Side-chain edits in a minibinder against a plant phosphotransfer protein

The binder covered a largely helical surface of the histidine-containing phosphotransfer protein from Anisodus tanguticus, where aromatic and aliphatic side chains lay among charged and polar ones.

Target sequence, possibly a single domain: MDKSALKQQQFDRIKSLEDEGLVDCYFRLSYSMKEDHGPSFFLDLVLNFLHDARTVMQHMATALESPVVNFDVLNGHCIKLKGGSSCIGACKIAKECYVFIRAIDNKSKDGCLQALRNIKREYHDLQSKLESVIQLEKEIVTAESSKS

Starting minibinder, 93 residues: SNEELFRQPKVQEYIRELKRILRDFARSPGGSSPANVKGSATIWQYAMQVLSGDGDREFVEPLKQRIREVAEANPALAGLAKKVIALIDEFMQ

Structure prediction before any mutation:
Amino acid sequence: MDKSALKQQQFDRIKSLEDEGLVDCYFRLSYSMKEDHGPSFFLDLVLNFLHDARTVMQHMATALESPVVNFDVLNGHCIKLKGGSSCIGACKIAKECYVFIRAIDNKSKDGCLQALRNIKREYHDLQSKLESVIQLEKEIVTAESSKS
Amino acid sequence: SNEELFRQPKVQEYIRELKRILRDFARSPGGSSPANVKGSATIWQYAMQVLSGDGDREFVEPLKQRIREVAEANPALAGLAKKVIALIDEFMQ
């Protein structure tokens, strides 16, 4: 496969996700970093984010299952998720994290449960849309490796 | 929002310098190895999260510690981590 064609396809896909509002300008910024850092940089960023976000959501769910909810623990987890989401440009997840923090401020277990459901929905929607981005990036990385 | 942050000259300077530091490391011997690329990506993610802290040192100190831990796990990243931590300290002034 022509490496230039794959890169154009990926650029168009990333642009489309940004135009749809699924990601913001930091996602495109993150993609631009690969020009200077080697072929797997962007793939590593995306996979790290998806793994870490899943782990943090599991920790939030576990903390909400406690008979006595520790809102300080939830706050720590949610701030970590909001930070990771913001830095990669996962803006819909970051927005739902803000809603979760408001529920923490109100000491509302039910508000936290609803916000976590929304966070999970946005995560799974983004993960689904990123499947083609990840697959294309793997193909680009493979094509660039064959030069060495 | 990230668009509002990106418009701030102080944030643009931080991102520009962060990109330069990471680029210089990637160009160094071994900087593009798979392990070092993975570590660089992790350092980038923590350094970018500093921008979410709104100048709060208590928010930023755990991020600096995570960057140190990346370098402890992979000593080839020690120079990179030191430069990025210095940039974070400068940004926090």

All structures and outcomes described here came from modelling, and none was checked by experiment. Every edit was made in the binder, and each trial was compared with the current lead, the best design up to that point.

Trial 1 made Arg27Ile+Met48Thr. Arg27, in the binder's helix 2, had grazed target Asp36, and Met48, in helix 3, had rested against target Tyr26. The variant's predicted grip was much looser than before. Ile27 found no steady partner, and Thr48 only brushed target Tyr26 and Cys87. Threonine was probably too short to replace methionine, although the lost charge near Asp36 may also have mattered.

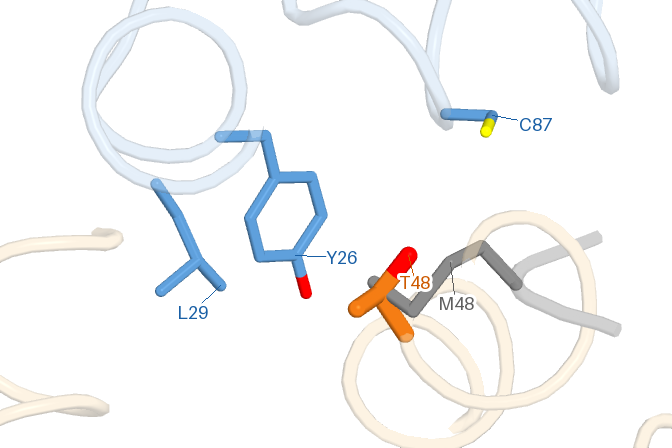
Met48Thr with target Tyr26, Leu29 and Cys87, showing the old side chain in gray, the new one in orange and target residues in blue. Throughout, dashed lines are the polar contacts of just the one model drawn; the discussion ignores those that don't recur across predictions.

Trial 2 made Phe59Arg in helix 4, where the phenylalanine had lain against target Ile79. The variant was predicted to outperform the current lead, and it took its place. Arg59 made only slight contact with Ile79, so the contacts did not explain the gain.

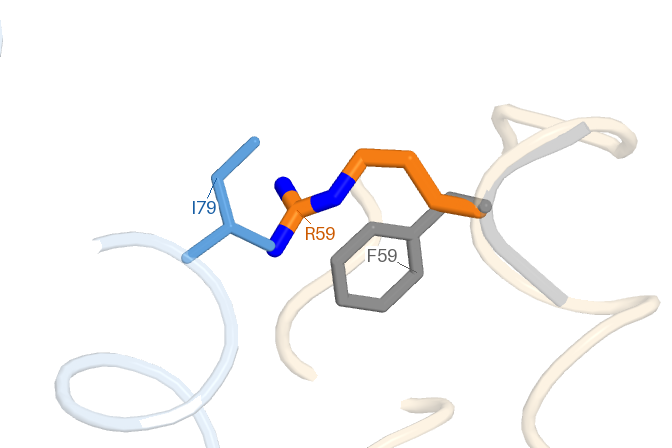
Phe59Arg with target Ile79.

Trial 3 made Thr42Ser in helix 3, at a position that had just reached target Asn48. With serine in place, predicted binding rose, and the edit was kept. Ser42 remained equally marginal. Elsewhere, binder Arg59 settled against target Ile79, while several contacts disappeared, including a salt bridge from binder Arg27 to target Asp36. No clear cause emerged.

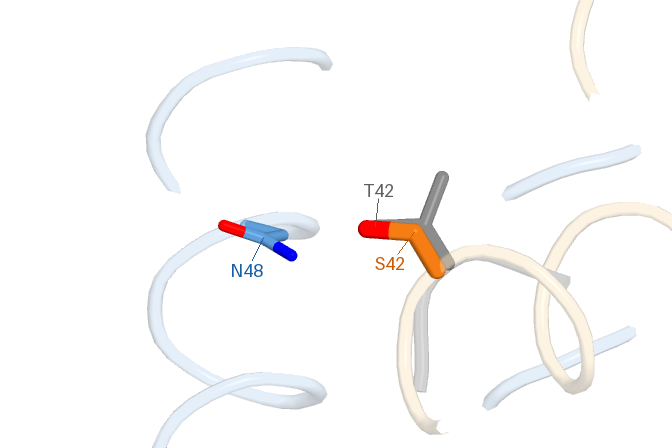
Thr42Ser with target Asn48.

Trial 4 combined Lys38Arg+Ser40Gly in helix 3. Lys38 had contacted target Asp44, and Ser40 target Phe41. The prediction was a large reduction in binding. Both new residues only skimmed those partners, and binder Arg23 lost its salt bridge to target Asp36. Glycine removes a side chain and tends to destabilize helices, making it a plausible cause, but the edits were not separated.

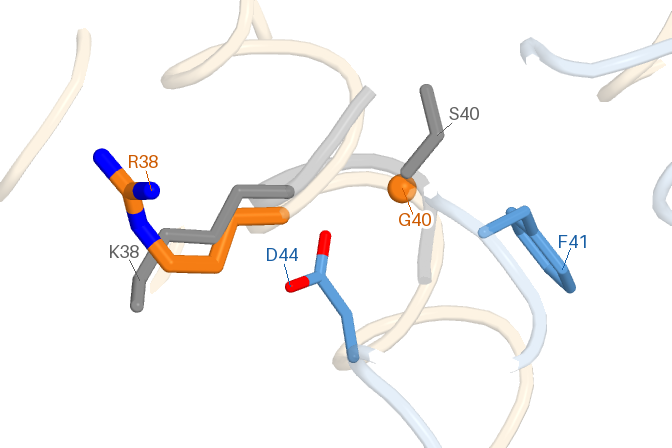
Lys38Arg+Ser40Gly with target Phe41 and Asp44.

Trial 5 paired Met48Asn+Gln49Leu in helix 3. Met48 had touched target Tyr26 and Cys87, and Gln49 had covered target Gly83, Gly84 and Cys87. The modelled hold on the target was far weaker. Asn48 kept both partners and added a hydrogen bond to Tyr26, while Leu49 lost Gly84. The hydrogen bond may not have repaid the cost of placing a polar amide where a nonpolar chain had been.

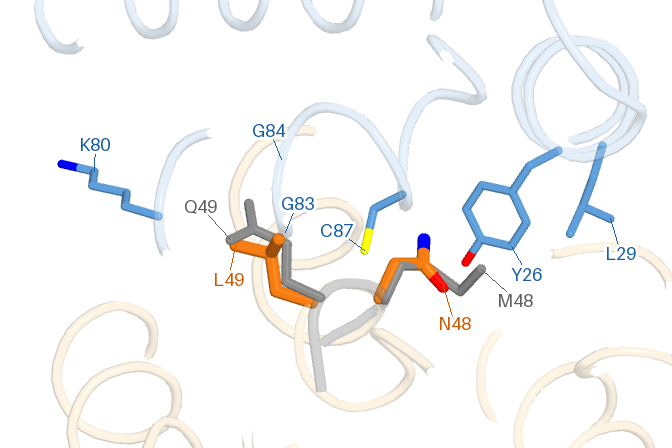
Met48Asn+Gln49Leu with target Tyr26, Leu29, Lys80, Gly83, Gly84 and Cys87.

Trial 6 made Asn2His+Glu3Ile in helix 1. Asn2 had hydrogen-bonded to target Asp24 and the backbone of Ser86 and touched Tyr26, while Glu3 had lain against target Cys25, near the like charge of Asp24. The current lead was predicted to remain the better binder by a wide margin. His2 kept the Asp24 bond and gained a backbone bond with Tyr26, but lost the bond to Ser86. Ile3 shifted to Asp24 and Tyr26. Setting a nonpolar side chain against a carboxylate may have outweighed the relief from charge repulsion.

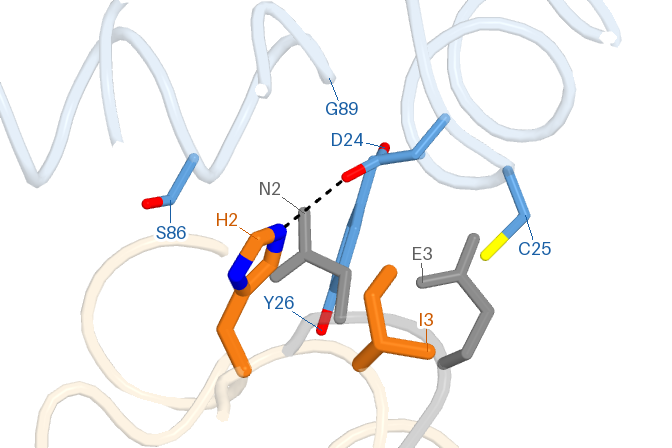
Asn2His+Glu3Ile with target Asp24, Cys25, Tyr26, Ser86 and Gly89.

Trial 7 made Phe6Tyr+Ser52Phe. Phe6, in helix 1, had leaned on target Tyr26, and Ser52, in helix 3, had hardly reached target Lys82, Gly83 and Ser86. With the pair in place, computed binding increased, and both edits were carried forward. Tyr6 contacted target Cys25 and Tyr26, forming a backbone hydrogen bond with the latter. Phe52 spanned target Tyr26, Ser86 and Cys87. Its ring probably filled space that serine had left open, although this trial could not apportion the credit.

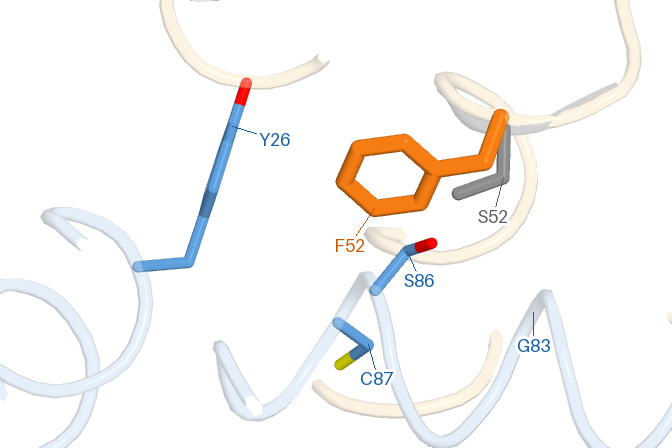
Ser52Phe with target Tyr26, Gly83, Ser86 and Cys87.

Trial 8 made Phe52Met, replacing the ring that lay across target Tyr26, Ser86 and Cys87. The model indicated sharply reduced binding. Met52 retained Tyr26 and Ser86 but lost Cys87. Nonpolar character alone therefore seemed insufficient, and the broad, rigid face of phenylalanine probably fitted better than a flexible chain.

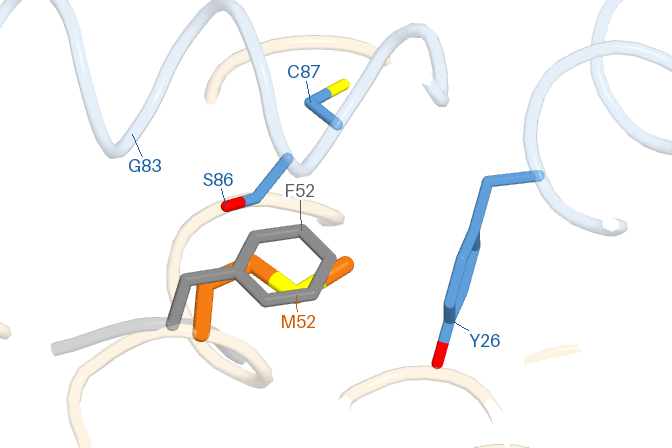
Phe52Met with target Tyr26, Gly83, Ser86 and Cys87.

Trial 9 made Phe52Gln, exchanging the same ring and its three target partners for an amide. The variant's expected grip was much looser. Gln52 held only target Ser86, and the hydrogen bonds of binder Asn2 rearranged nearby. A narrow, polar side chain was apparently a poor cover for target Tyr26 and Cys87.

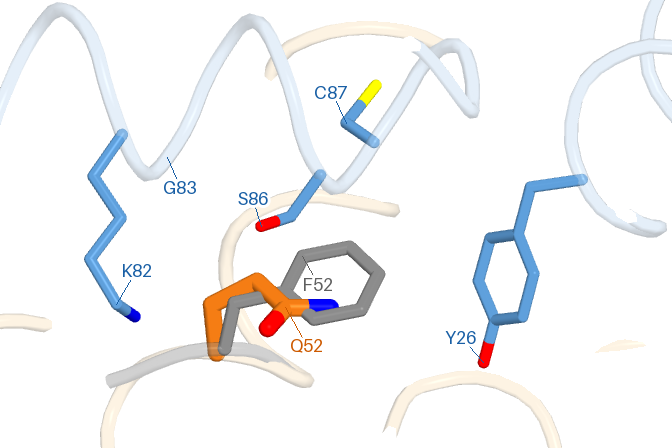
Phe52Gln with target Tyr26, Lys82, Gly83, Ser86 and Cys87.

Trial 10 combined Ala26His+Trp44Ile. Ala26, in helix 2, had brushed target Asp36 and His37, whereas Trp44, in helix 3, had covered target Leu29, Met33, Phe41 and Leu45. The current lead stayed far ahead in predicted binding. His26 hydrogen-bonded to the backbone of target His37 and touched Gly38, but Ile44 reached only Met33 and Phe41. The smaller side chain likely left this hydrophobic patch underfilled, a loss the histidine's new contacts did not offset.

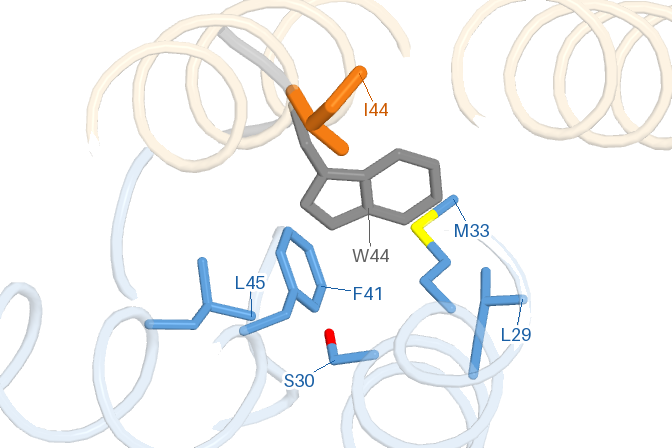
Trp44Ile with target Leu29, Ser30, Met33, Phe41 and Leu45.

Trial 11 made Tyr6Gly+Gln49Leu. Tyr6 had engaged target Cys25 and Tyr26, and Gln49 had rested on target Gly83 and Gly84. With both edits in place, predicted binding stayed about level, and the current lead was retained. Gly6 scarcely reached Tyr26, while Leu49 contacted Gly83 and Cys87. Unless the two effects cancelled, the ring at position 6 was dispensable and leucine was tolerated at 49. That reading pointed to Met48Asn as the likelier problem in trial 5.

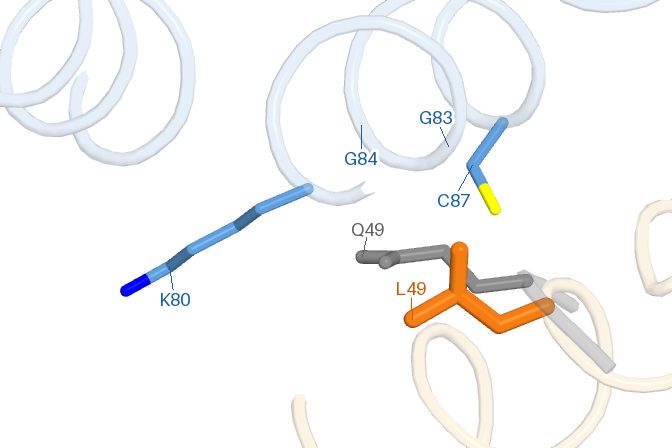
Gln49Leu with target Lys80, Gly83, Gly84 and Cys87.

Trial 12 made Met48Arg, where methionine had bridged target Tyr26 and Cys87. The prediction was a severe loss of binding. The model could not place the variant reliably, so no new contacts could be assigned. A bulky, charged group probably did not suit this largely nonpolar site, consistent with the earlier variants bearing polar residues here.

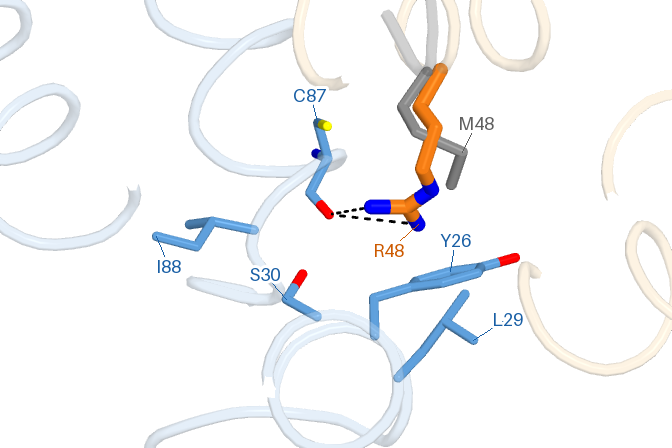
Met48Arg with target Tyr26, Leu29, Ser30, Cys87 and Ile88.

Trial 13 paired Asn2Asp+Lys38Arg. Asn2 had a backbone hydrogen bond with target Tyr26 and another hydrogen bond to Ser86, and Lys38 now only grazed target Asp44. The modelled grip was tighter than before, and the variant became the current lead. Asp2 kept both bonds and added a salt bridge to target Lys82, despite lying near the like charge of Asp24. Arg38 remained peripheral. The salt bridge was the likeliest source of the gain, though neither edit was tested alone. Arg38's presence here also strengthened the case against Ser40Gly in trial 4.

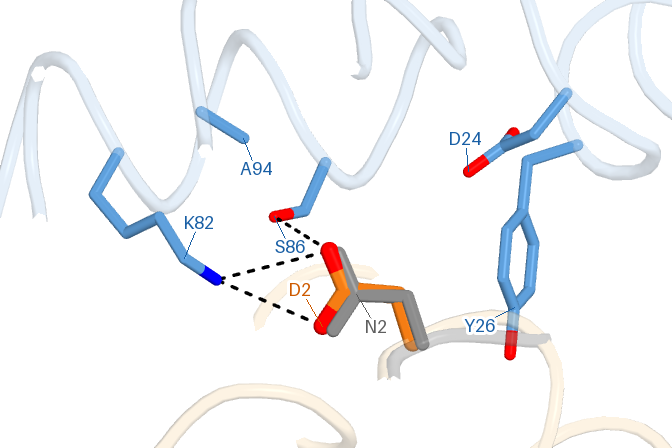
Asn2Asp with target Asp24, Tyr26, Lys82, Ser86 and Ala94.

Trial 14 made Arg23Asn+Trp44Met. Arg23, in helix 2, had formed a salt bridge with target Asp36, and Trp44 had spanned target Leu29, Met33, Phe41 and Leu45. The variant was predicted to fall far short of the current lead. Its position on the target was too uncertain to read contacts from. Removing the charge, the large ring or both could have accounted for this.

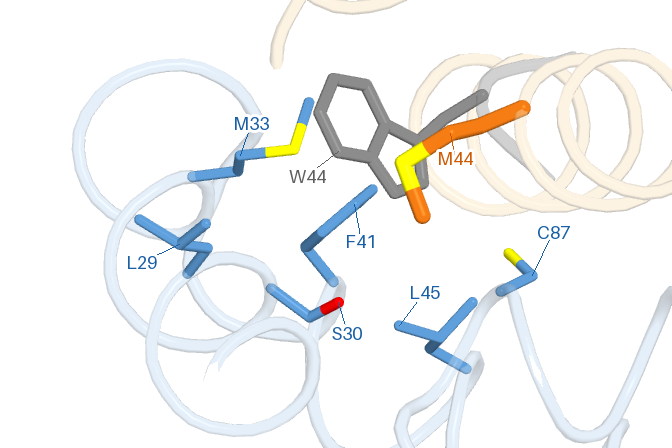
Trp44Met with target Leu29, Ser30, Met33, Phe41, Leu45 and Cys87.

Trial 15 made Gln45Arg+Arg59Glu. Gln45, in helix 3, had hydrogen-bonded to target Asn48 and the backbone of Leu45 and had touched Leu45 and Cys87. Arg59 had lain against target Ile79. Computed binding was essentially unchanged, and the edits were not adopted. Arg45 kept Cys87 and traded the hydrogen bonds for a salt bridge to target Asp52, while Glu59 still contacted Ile79. The polar interactions may have been of similar value, and position 59 appeared to accept either charge.

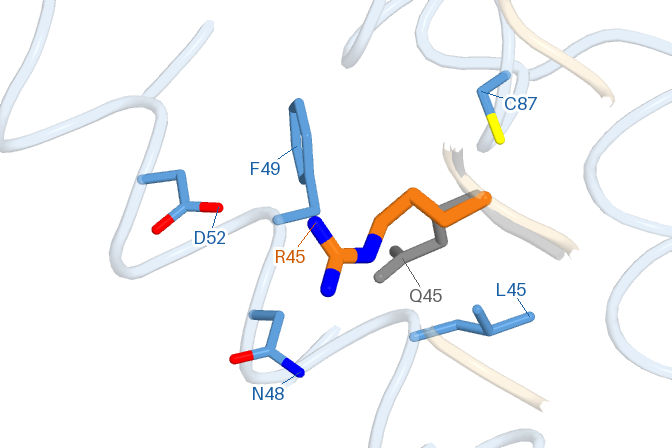
Gln45Arg with target Leu45, Asn48, Phe49, Asp52 and Cys87.

Trial 16 combined Arg23Leu+Phe52Ile. Arg23 had paired with target Asp36, and Phe52 had covered target Tyr26, Ser86 and Cys87. The prediction was greatly diminished binding. Leu23 still touched Asp36 but could not form a salt bridge, Ile52 lost Tyr26, and binder Asp2 lost its bridge to target Lys82. The result fitted the apparent need for a ring at position 52, although the lost charge pairs may have contributed.

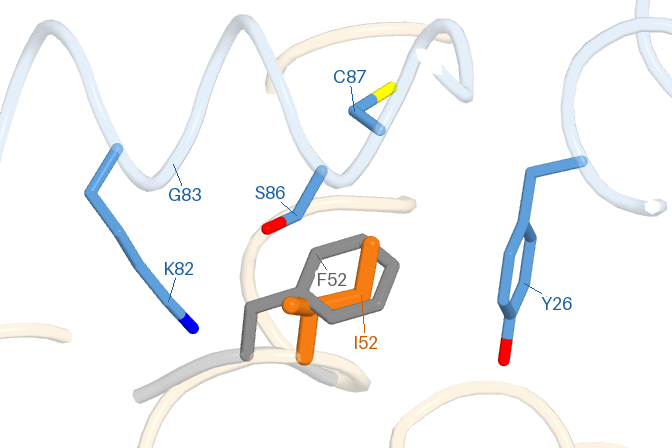
Phe52Ile with target Tyr26, Lys82, Gly83, Ser86 and Cys87.

The best design overall came from trial 13 and carried Asn2Asp+Phe6Tyr+Lys38Arg+Thr42Ser+Ser52Phe+Phe59Arg. It was predicted to bind far better than the starting design, with a confidently modelled interface.

Final sequence: SDEELYRQPKVQEYIRELKRILRDFARSPGGSSPANVRGSASIWQYAMQVLFGDGDRERVEPLKQRIREVAEANPALAGLAKKVIALIDEFMQ

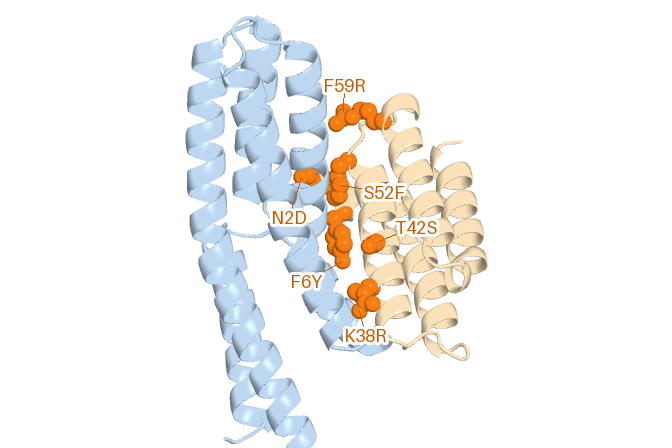
The whole final complex, with the target in pale blue, the binder in pale orange and side chains that differ from the start as orange spheres.

The predictions favored a binder with large nonpolar side chains along helix 3. The best-supported choices were phenylalanine at 52, across target Tyr26, Ser86 and Cys87, and methionine at 48, against target Tyr26 and Cys87. Tryptophan at 44 appeared to suit the patch of target Leu29, Met33, Phe41 and Leu45, though it was only replaced alongside other edits. Around this core, paired edits likewise supported complementary charges, with Asp2 facing target Lys82 and Arg23 facing target Asp36. Binder positions 6, 45, 49 and 59 seemed more permissive, although the move from phenylalanine to arginine at 59 and the change to serine at 42 each brought an unexplained predicted gain.

The predictions argued against nonaromatic residues at 52, polar or charged ones at 48, smaller ones at 44 and, less firmly, uncharged ones at 23 or glycine at 40. In the variants tried, an added hydrogen bond did not make up for poorer nonpolar coverage of the target.